A phenylalanine sitting in a loop, flanked by an arginine and a tryptophan, is the most distinctive residue of this site on FilI, the methanogenesis regulatory histidine kinase of Methanothrix harundinacea. Nearby helices and strands add a mixture of charged and nonpolar side chains.

The target sequence: RDRLLSASAAASYSLLVNYDIDQIIIDVLQLLGEAVEADRAYIFENQTVDGEVLMSQRYEWTKGEVEPQINNPVLQSLPYHPDSSTFYEIISRGRPYVGLVKDLPESERAYLAPQGIVSILIVPIFVEDRLWGFIGFDDCHRERFWSNGEISVLQVAAGSIGGAFIR

The binder is a nanobody (VHH), which starts as: DVQLVESGGGLVQPGGSLRLSCAASGFTFSRYAVGWFRQAPGKEREFIGAISTSGGRTYYAVSEKGRFTISRDNSKNTLYLQMNSLRPEDTAVYYCAASYYWTDYYDYDYWGQGTLVTVSS

Predicted structure:
């Protein structure tokens, strides 16, 4: 997709010339979210507490009418629950997590359906071969197909984001 | 053990029709999106189309729209490909594959062995 490739290039450039990393990341989320026509774009960061990996939402962009989740306390220090969910297994191996929320296991739907999410795409972010976190995109209106081309370009963008956090 | 077994391949004349089946075992078929791929001799494997876990959504490669129909029967753990108006260019080994998520992303979790379709007079 020509539009998504252009957005990914602009995002990578903005991350290279950064002065305010927090504002740059929000601008990148808007650029990518608009390019894929998502309703939300967001970044979660992992932290390890007593040997357990927890995820916390750090950044969010929303399209107009869509309810933001950035202040939702349920999305802070949230366990991955690897015994009852395949999410961690998928993204920790570097694979995107993608699907229709109605088709996902109950353990995953329980988080996603109350947020109004219909279709979801998650791309992992690695820093120095560790799963640092992930970037996500929600469609709250459509049961959409996420193409290999879209996923591949967003995987490159996730790498650029990971590179920025090294600094 | 996980198995995907294609069947229904064979020799067919141009303009003919053929229905391929893919029988699944060893995993919860209804939890996976499933798709069809093909590989002609000397060419890279090509995505044909995919169907969501419930069967409610299908996606076809643009060049295949209108001639091929993908369906699934979760009660029989079976995926189908109906191919109509076959051409010599459709000659290939046809593979079914299963993925946790619904996409044309080629890193599918499970793959069948393939069934040969030959379109020739």
């Amino acid at each position: 997709r020509d539009r998504l490739l252009s957005a990914s290039a602009a995002a990578s450039y903005s991350l290279l010339v950064n002065y305010d990393i927090d504002q740059i990341i929000i601008d990148v989320l808007q650029l990518l979210g608009e390019a894929v026509e998502a309703d939300r774009a967001y970044i979660f960061e992992n932290q390890t507490v007593d040997g357990e990996v927890l995820m916390s939402q750090r950044y969010e962009w929303t399209k107009g009418e869509v309810e933001p989740q950035i202040n939702n306390p349920v999305l802070q220090s949230l366990p991955y629950h690897p015994d009852s969910s395949t999410f961690y297994e998928i993204i920790s191996r570097g694979r995107p997590y993608v699907g229709l929320v109605k088709d996902l296991p109950e353990s995953e739907r329980a988080y996603l359906a109350p947020q109004g999410i219909v279709s979801i795409l998650i791309v992992p972010i690695f820093v120095e071969d560790r799963l640092w976190g992930f970037i996500g995109f929600d469609d709250c209106h459509r049961e959409r197909f996420w193409s290999n081309g879209e996923i591949s370009v967003l995987q490159v963008a996730a790498g650029s984001i990971g590179g920025a956090f090294i600094r | 053990d996980v198995q995907l077994v294609e069947s229904g391949g064979g020799l067919v004349q141009p303009g003919g029709s053929l229905r391929l089946s893919c029988a699944a075992s060893g995993f919860t078929f209804s939890r996976y999106a499933v798709g069809w791929f093909r590989q002609a001799p000397g060419k890279e494997r090509e995505f044909i189309g995919a169907i969501s876990t419930s069967g409610g959504r299908t996606y076809y490669a643009v060049s295949e729209k209108g001639r091929f129909t993908i369906s699934r029967d979760n009660s029989k753990n079976t995926l189908y490909l109906q191919m109509n108006s076959l051409r010599p260019e459709d000659t290939a080994v046809y593979y079914c594959a299963a993925s946790y998520y619904w996409t044309d992303y080629y890193d599918y979790d499970y793959w069948g062995q393939g069934t040969l379709v030959t379109v020739s007079s």

All structures and outcomes described here are computed predictions, and none comes from an experiment. Residues are numbered sequentially along each chain, without an antibody numbering scheme. Each mutant is compared with the parent sequence, meaning the best design so far.

## Mutant 1: Y106->S

Y106 lies in the binder's CDR3. Its contacts are unknown, because the starting design cannot be placed reliably on the target. The mutant ranks just as poorly and is set aside. Trading the aromatic ring for a small polar side chain leaves the binding mode unresolved.

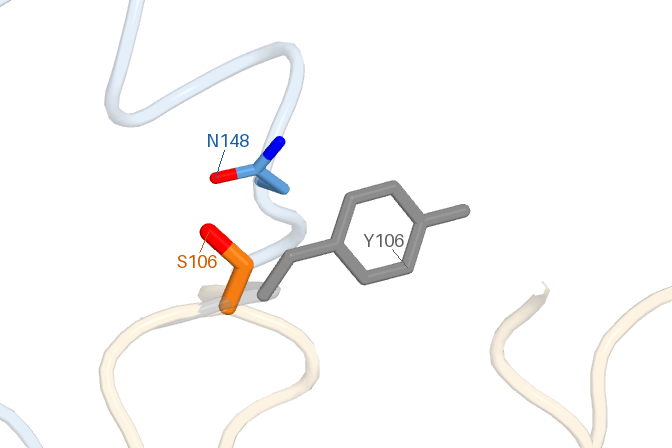
Y106->S near target N148, with the old side chain in gray, the new one in orange and the target in blue. These views use one predicted model apiece and draw its polar contacts as dashes; the text counts only contacts that most of the models share.

## Mutant 2: R57->T + Y100->R

These substitutions remove an arginine from CDR2 and add one to CDR3; neither old residue has a dependable contact to read. The mutant ranks far better and becomes the parent sequence.

The nanobody now has a defined position, with T57 lying against target E143 and hydrogen bonding to it. R100 has no lasting partner. A short hydroxyl side chain suits a carboxylate, but removing Y100 may matter too, and the two effects cannot be separated.

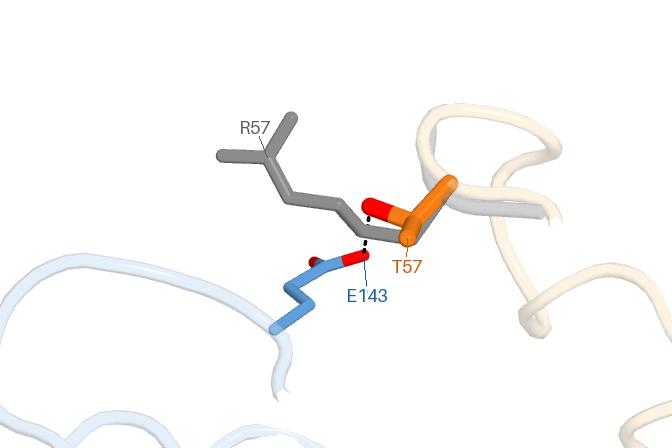
R57->T beside target E143, with the old binder superimposed on the new pose.

## Mutant 3: S52->T + T57->S

In CDR2, S52 and T57 both hydrogen bond to target E143, and T57 also rests against it. Exchanging them probably weakens the modelled interaction, so the parent sequence stays.

S57 preserves the contacts of threonine, whereas T52 gives up its bond and leans on target L100. Position 52 is the likelier cause, perhaps because the added methyl group turns the hydroxyl away.

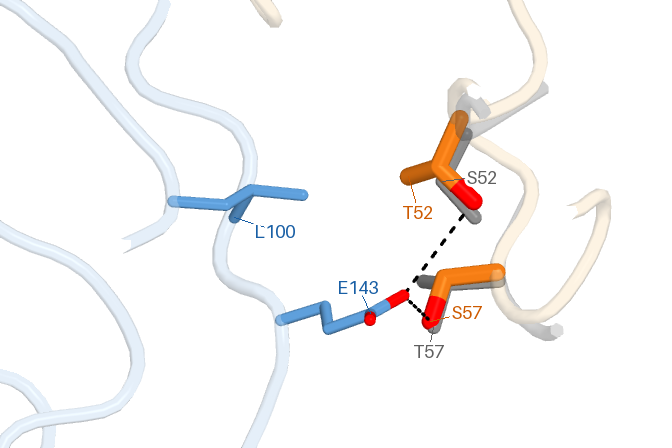
S52->T + T57->S with target L100 and E143.

## Mutant 4: T53->D

T53, in CDR2, sits against target D103 and forms a hydrogen bond with it. With aspartate here the design ranks worse, and it is dropped.

D53 makes a salt bridge to target K102 but brings its negative charge close to D103. Hydrogen bonds from binder S52 and T57 to E143, and from binder S54 to K102, also disappear. In this parent sequence, the salt bridge apparently cannot repay the disruption of the polar network.

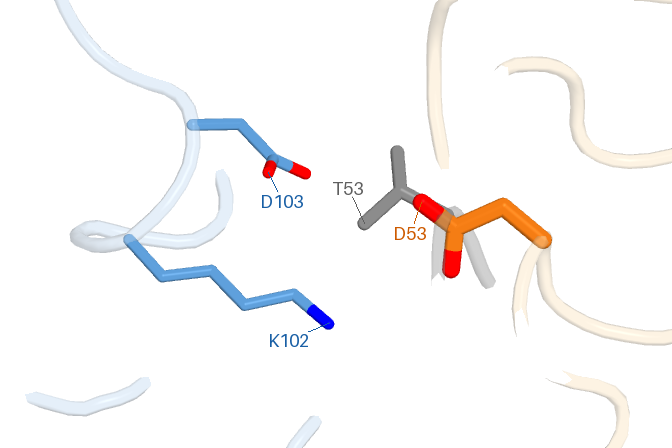
T53->D with target K102 and D103.

## Mutant 5: V34->M + T57->S + V62->D

Of these residues only T57 engages the target, at E143; V34 in CDR1 and V62 in the framework make no consistent contact. The ranking is essentially unchanged, and nothing is carried forward.

S57 keeps the E143 contacts and D62 forms a salt bridge with target R1, while M34 stays out of the interface. Binder S52 loses its bond to E143. The gain and loss may cancel, or both may be minor.

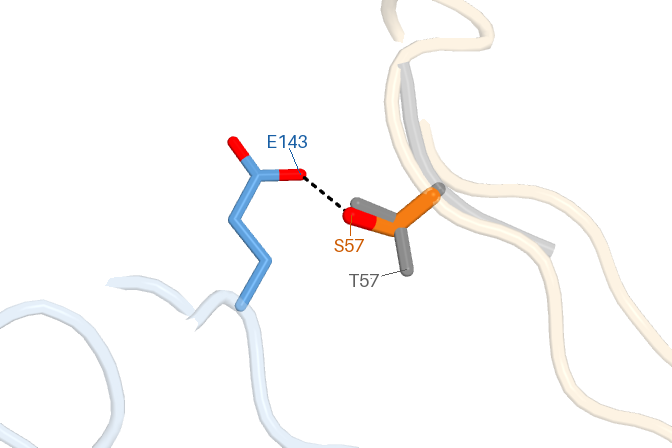
T57->S beside target E143.

## Mutant 6: A33->H + V62->D

Neither A33 in CDR1 nor framework V62 has a regular partner on the target. The modelled interaction gets stronger, and both substitutions enter the parent sequence.

H33 hydrogen bonds to target D103, while D62 makes no stable contact this time. Binder Y106 gains a bond to the backbone of target V98, but binder T53 lets go of D103 and S52 loses its bond to E143. Histidine reaches farther than alanine and can donate to a carboxylate, so it plausibly takes over the role of T53, although it is not tested alone.

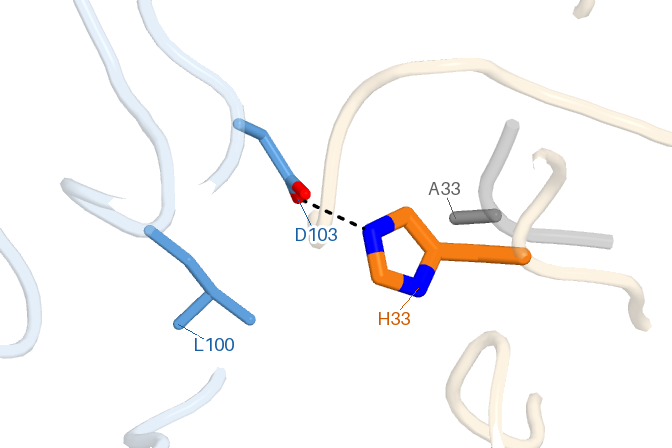
A33->H with target L100 and D103.

## Mutant 7: V34->M + R100->K

V34 lies outside the interface, and R100 only grazes target D103. This mutant ranks about level with the parent sequence, which is retained.

M34 and K100 behave like the residues they replace, as expected for conservative changes with little target contact. Elsewhere, binder A50 meets target F145, and Y106 moves off target R95 and P96, without evident net effect.

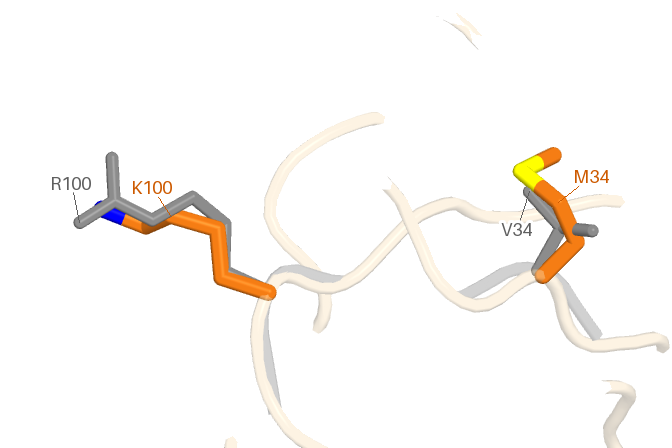
V34->M + R100->K, with no target residue near enough to draw.

## Mutant 8: S54->R + T57->S

In CDR2, S54 now has no persistent contact, while T57 still touches and bonds to target E143. The modelled interaction stays much the same, and the mutant is not kept.

R54 finds no partner, and S57 retains the hydrogen bond. The bond from binder S52 to E143 and the salt bridge from D62 to target R1 reappear, but Y106 loses its bond to target V98. A hydroxyl seems sufficient at position 57, with or without the methyl group.

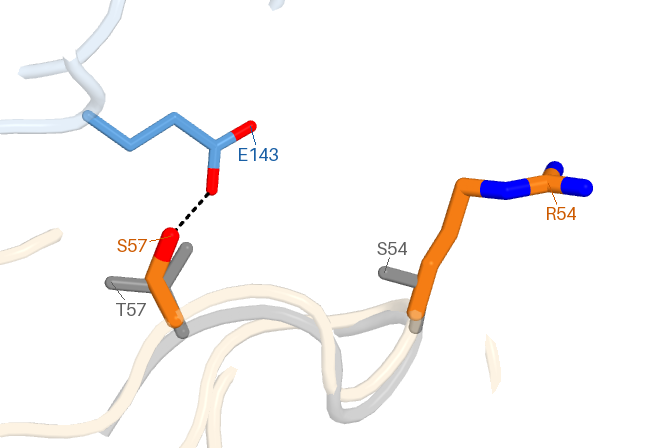
S54->R + T57->S with target E143.

## Mutant 9: Y105->W

Y105, in CDR3, nestles among target P96, N148, I151 and Q155, and hydrogen bonds to Q155. Tryptophan ranks worse, so tyrosine stays.

W105 touches the same residues but lacks the hydrogen bond, and neighboring Y106 loses contact with target R95 and P96. This spot probably suits tyrosine's size and hydroxyl, whereas the bulkier indole may displace its neighbor.

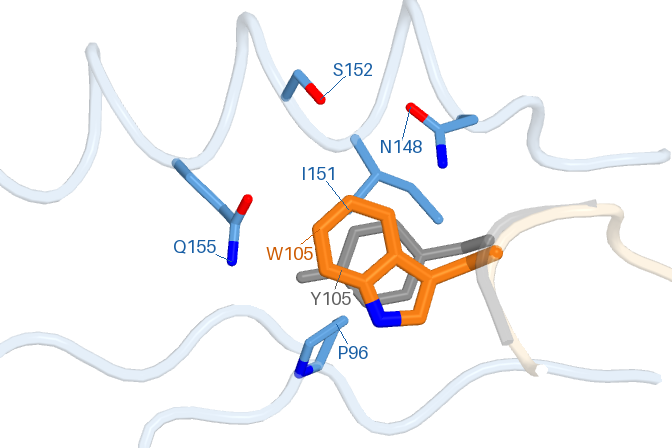
Y105->W among target P96, N148, I151, S152 and Q155.

## Mutant 10: T53->D + R100->P

At this stage T53 only brushes target K102, and R100 is similarly marginal at D103. The ranking hardly moves, leaving the parent sequence in place.

D53 forms a salt bridge with K102 but lies near the like charges of target D103 and E143; P100 remains peripheral. Binder S52 and W102 gain contacts with E143, while D104 loses packing against target N148 and Y105 releases Q155. Proline may distort CDR3 enough to offset any benefit from the salt bridge.

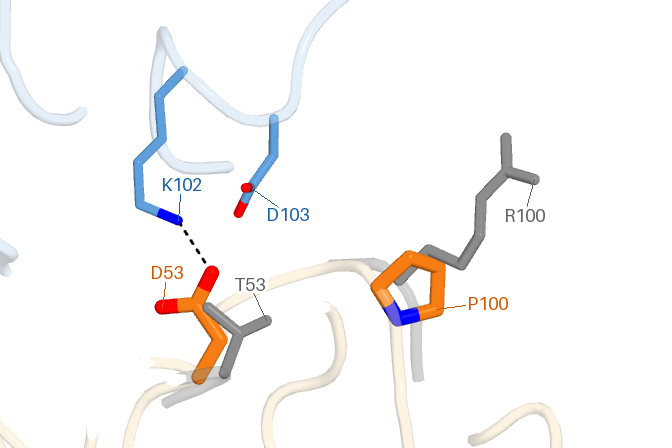
T53->D + R100->P with target K102 and D103.

## Mutant 11: T53->D + T57->S + D107->E

T53 lightly touches target K102, T57 bonds to and rests on E143, and D107 in CDR3 has no settled contact. Together the substitutions rank better, and all are carried forward.

D53 again pairs with K102 despite the nearby D103, S57 keeps the E143 bond, and E107 remains unengaged. Binder Y105 and Y106 lose packing against target Q155 and P96, respectively. The salt bridge is a plausible source of the gain: unlike in mutant 4, H33 now holds D103, so replacing T53 sacrifices little. The other substitutions may also contribute.

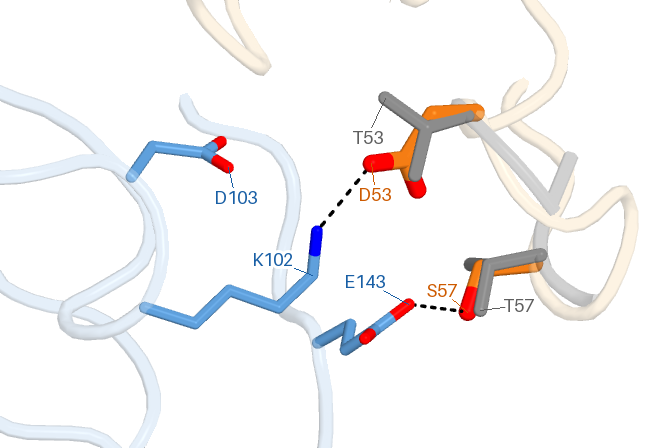
T53->D + T57->S with target K102, D103 and E143.

## Mutant 12: V34->M + S99->T + R100->K

V34 and the CDR3 residue S99 make no sustained contact, and R100 just reaches target D103. There is no appreciable change in the modelled interaction, and the parent sequence stands.

The new side chains are equally uninvolved, although binder A50 again meets target F145. These positions appear to tolerate similar chemistry.

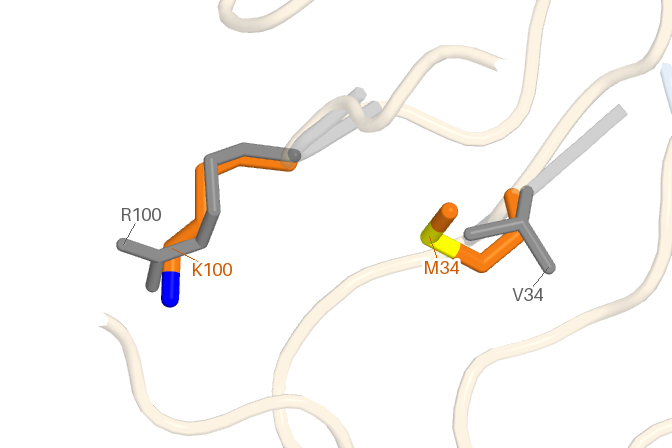
V34->M + R100->K, with no target residue within drawing range.

## Mutant 13: R31->D + V34->M + R100->K

Here a charge reversal in CDR1 joins two familiar substitutions. R31 and V34 lack target partners, and R100 skims target D103. The mutant ranks about the same and is not adopted.

D31 and M34 form no lasting contacts, and K100 stays at the fringe. Charge probably matters little at position 31 because the side chain has nothing on the target to pair with.

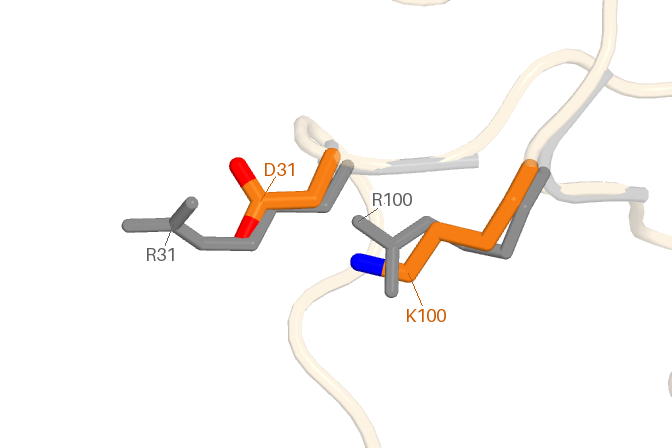
R31->D + R100->K, with no target residue close enough to show.

## Mutant 14: V34->M + D53->T + R100->Y

Positions 53 and 100 return to their starting residues. In the parent sequence, D53 pairs with target K102, R100 grazes D103 and V34 is uninvolved. The modelled interaction gets weaker, and the mutant is discarded.

T53 scarcely reaches K102, Y100 bonds to the backbone of D103, and M34 stays uninvolved. Binder Y105 regains packing against target Q155, but Y59 leaves target S147 and Y106 loses its bond to V98. Losing the salt bridge may explain the decline, though tyrosine at position 100 could also unsettle CDR3.

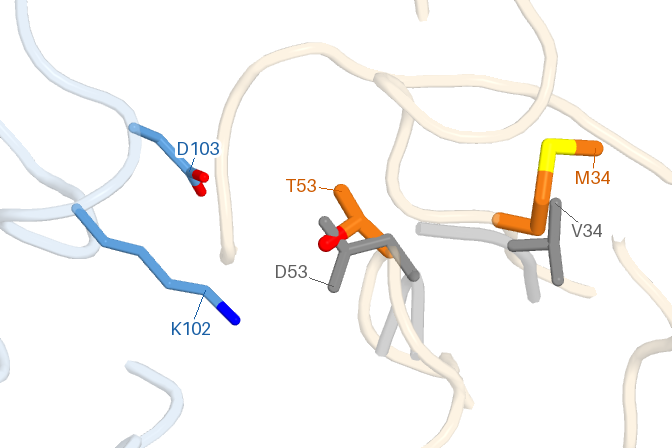
V34->M + D53->T with target K102 and D103.

## The best design

Mutant 11 is the best overall, with the sequence: DVQLVESGGGLVQPGGSLRLSCAASGFTFSRYHVGWFRQAPGKEREFIGAISDSGGSTYYADSEKGRFTISRDNSKNTLYLQMNSLRPEDTAVYYCAASRYWTDYYEYDYWGQGTLVTVSS

It carries A33->H + T53->D + R57->S + V62->D + Y100->R + D107->E. It ranks far better than the start, and its interface is predicted with confidence.

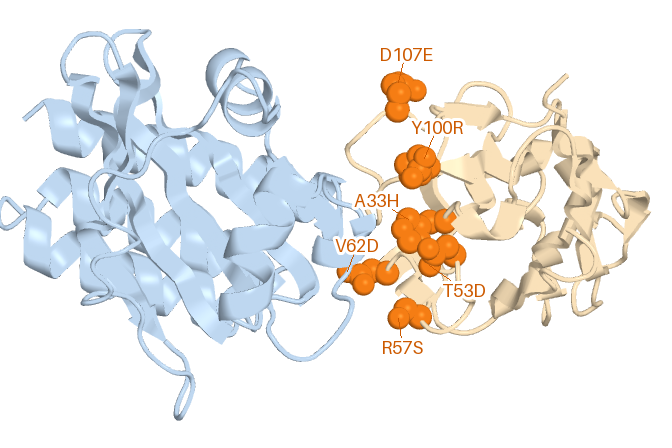
The final complex, with the target in pale blue, the binder in pale orange and side chains that differ from the start as orange spheres.

## What this target wants

The predictions favor aromatic side chains around target F145, supplied by binder F47, Y59 and W102, together with a CDR3 that hydrogen bonds to the target's backbone. Binder W102 bonds to the backbone at E143, T103 at W146, D104 at N148, and Y106 at P96 and V98. Most of these positions are never varied, so their importance is inferred from the structure. At binder position 105, tyrosine is preferred to tryptophan, probably for its fit and its bond to target Q155.

At the charged patch, the predictions favor a small hydroxyl residue at binder position 57 for target E143, and histidine at 33 for D103. Aspartate at 53 pairs with target K102, but appears in an improved design only with H33 present. Positions 31, 34, 54 and 99 tolerate the substitutions tried without gain, and arginine or lysine serves equally at 100.

The modelled results argue against tryptophan at 105, aspartate at 53 while T53 still holds D103, restoring T53 and Y100 together, and probably threonine at 52.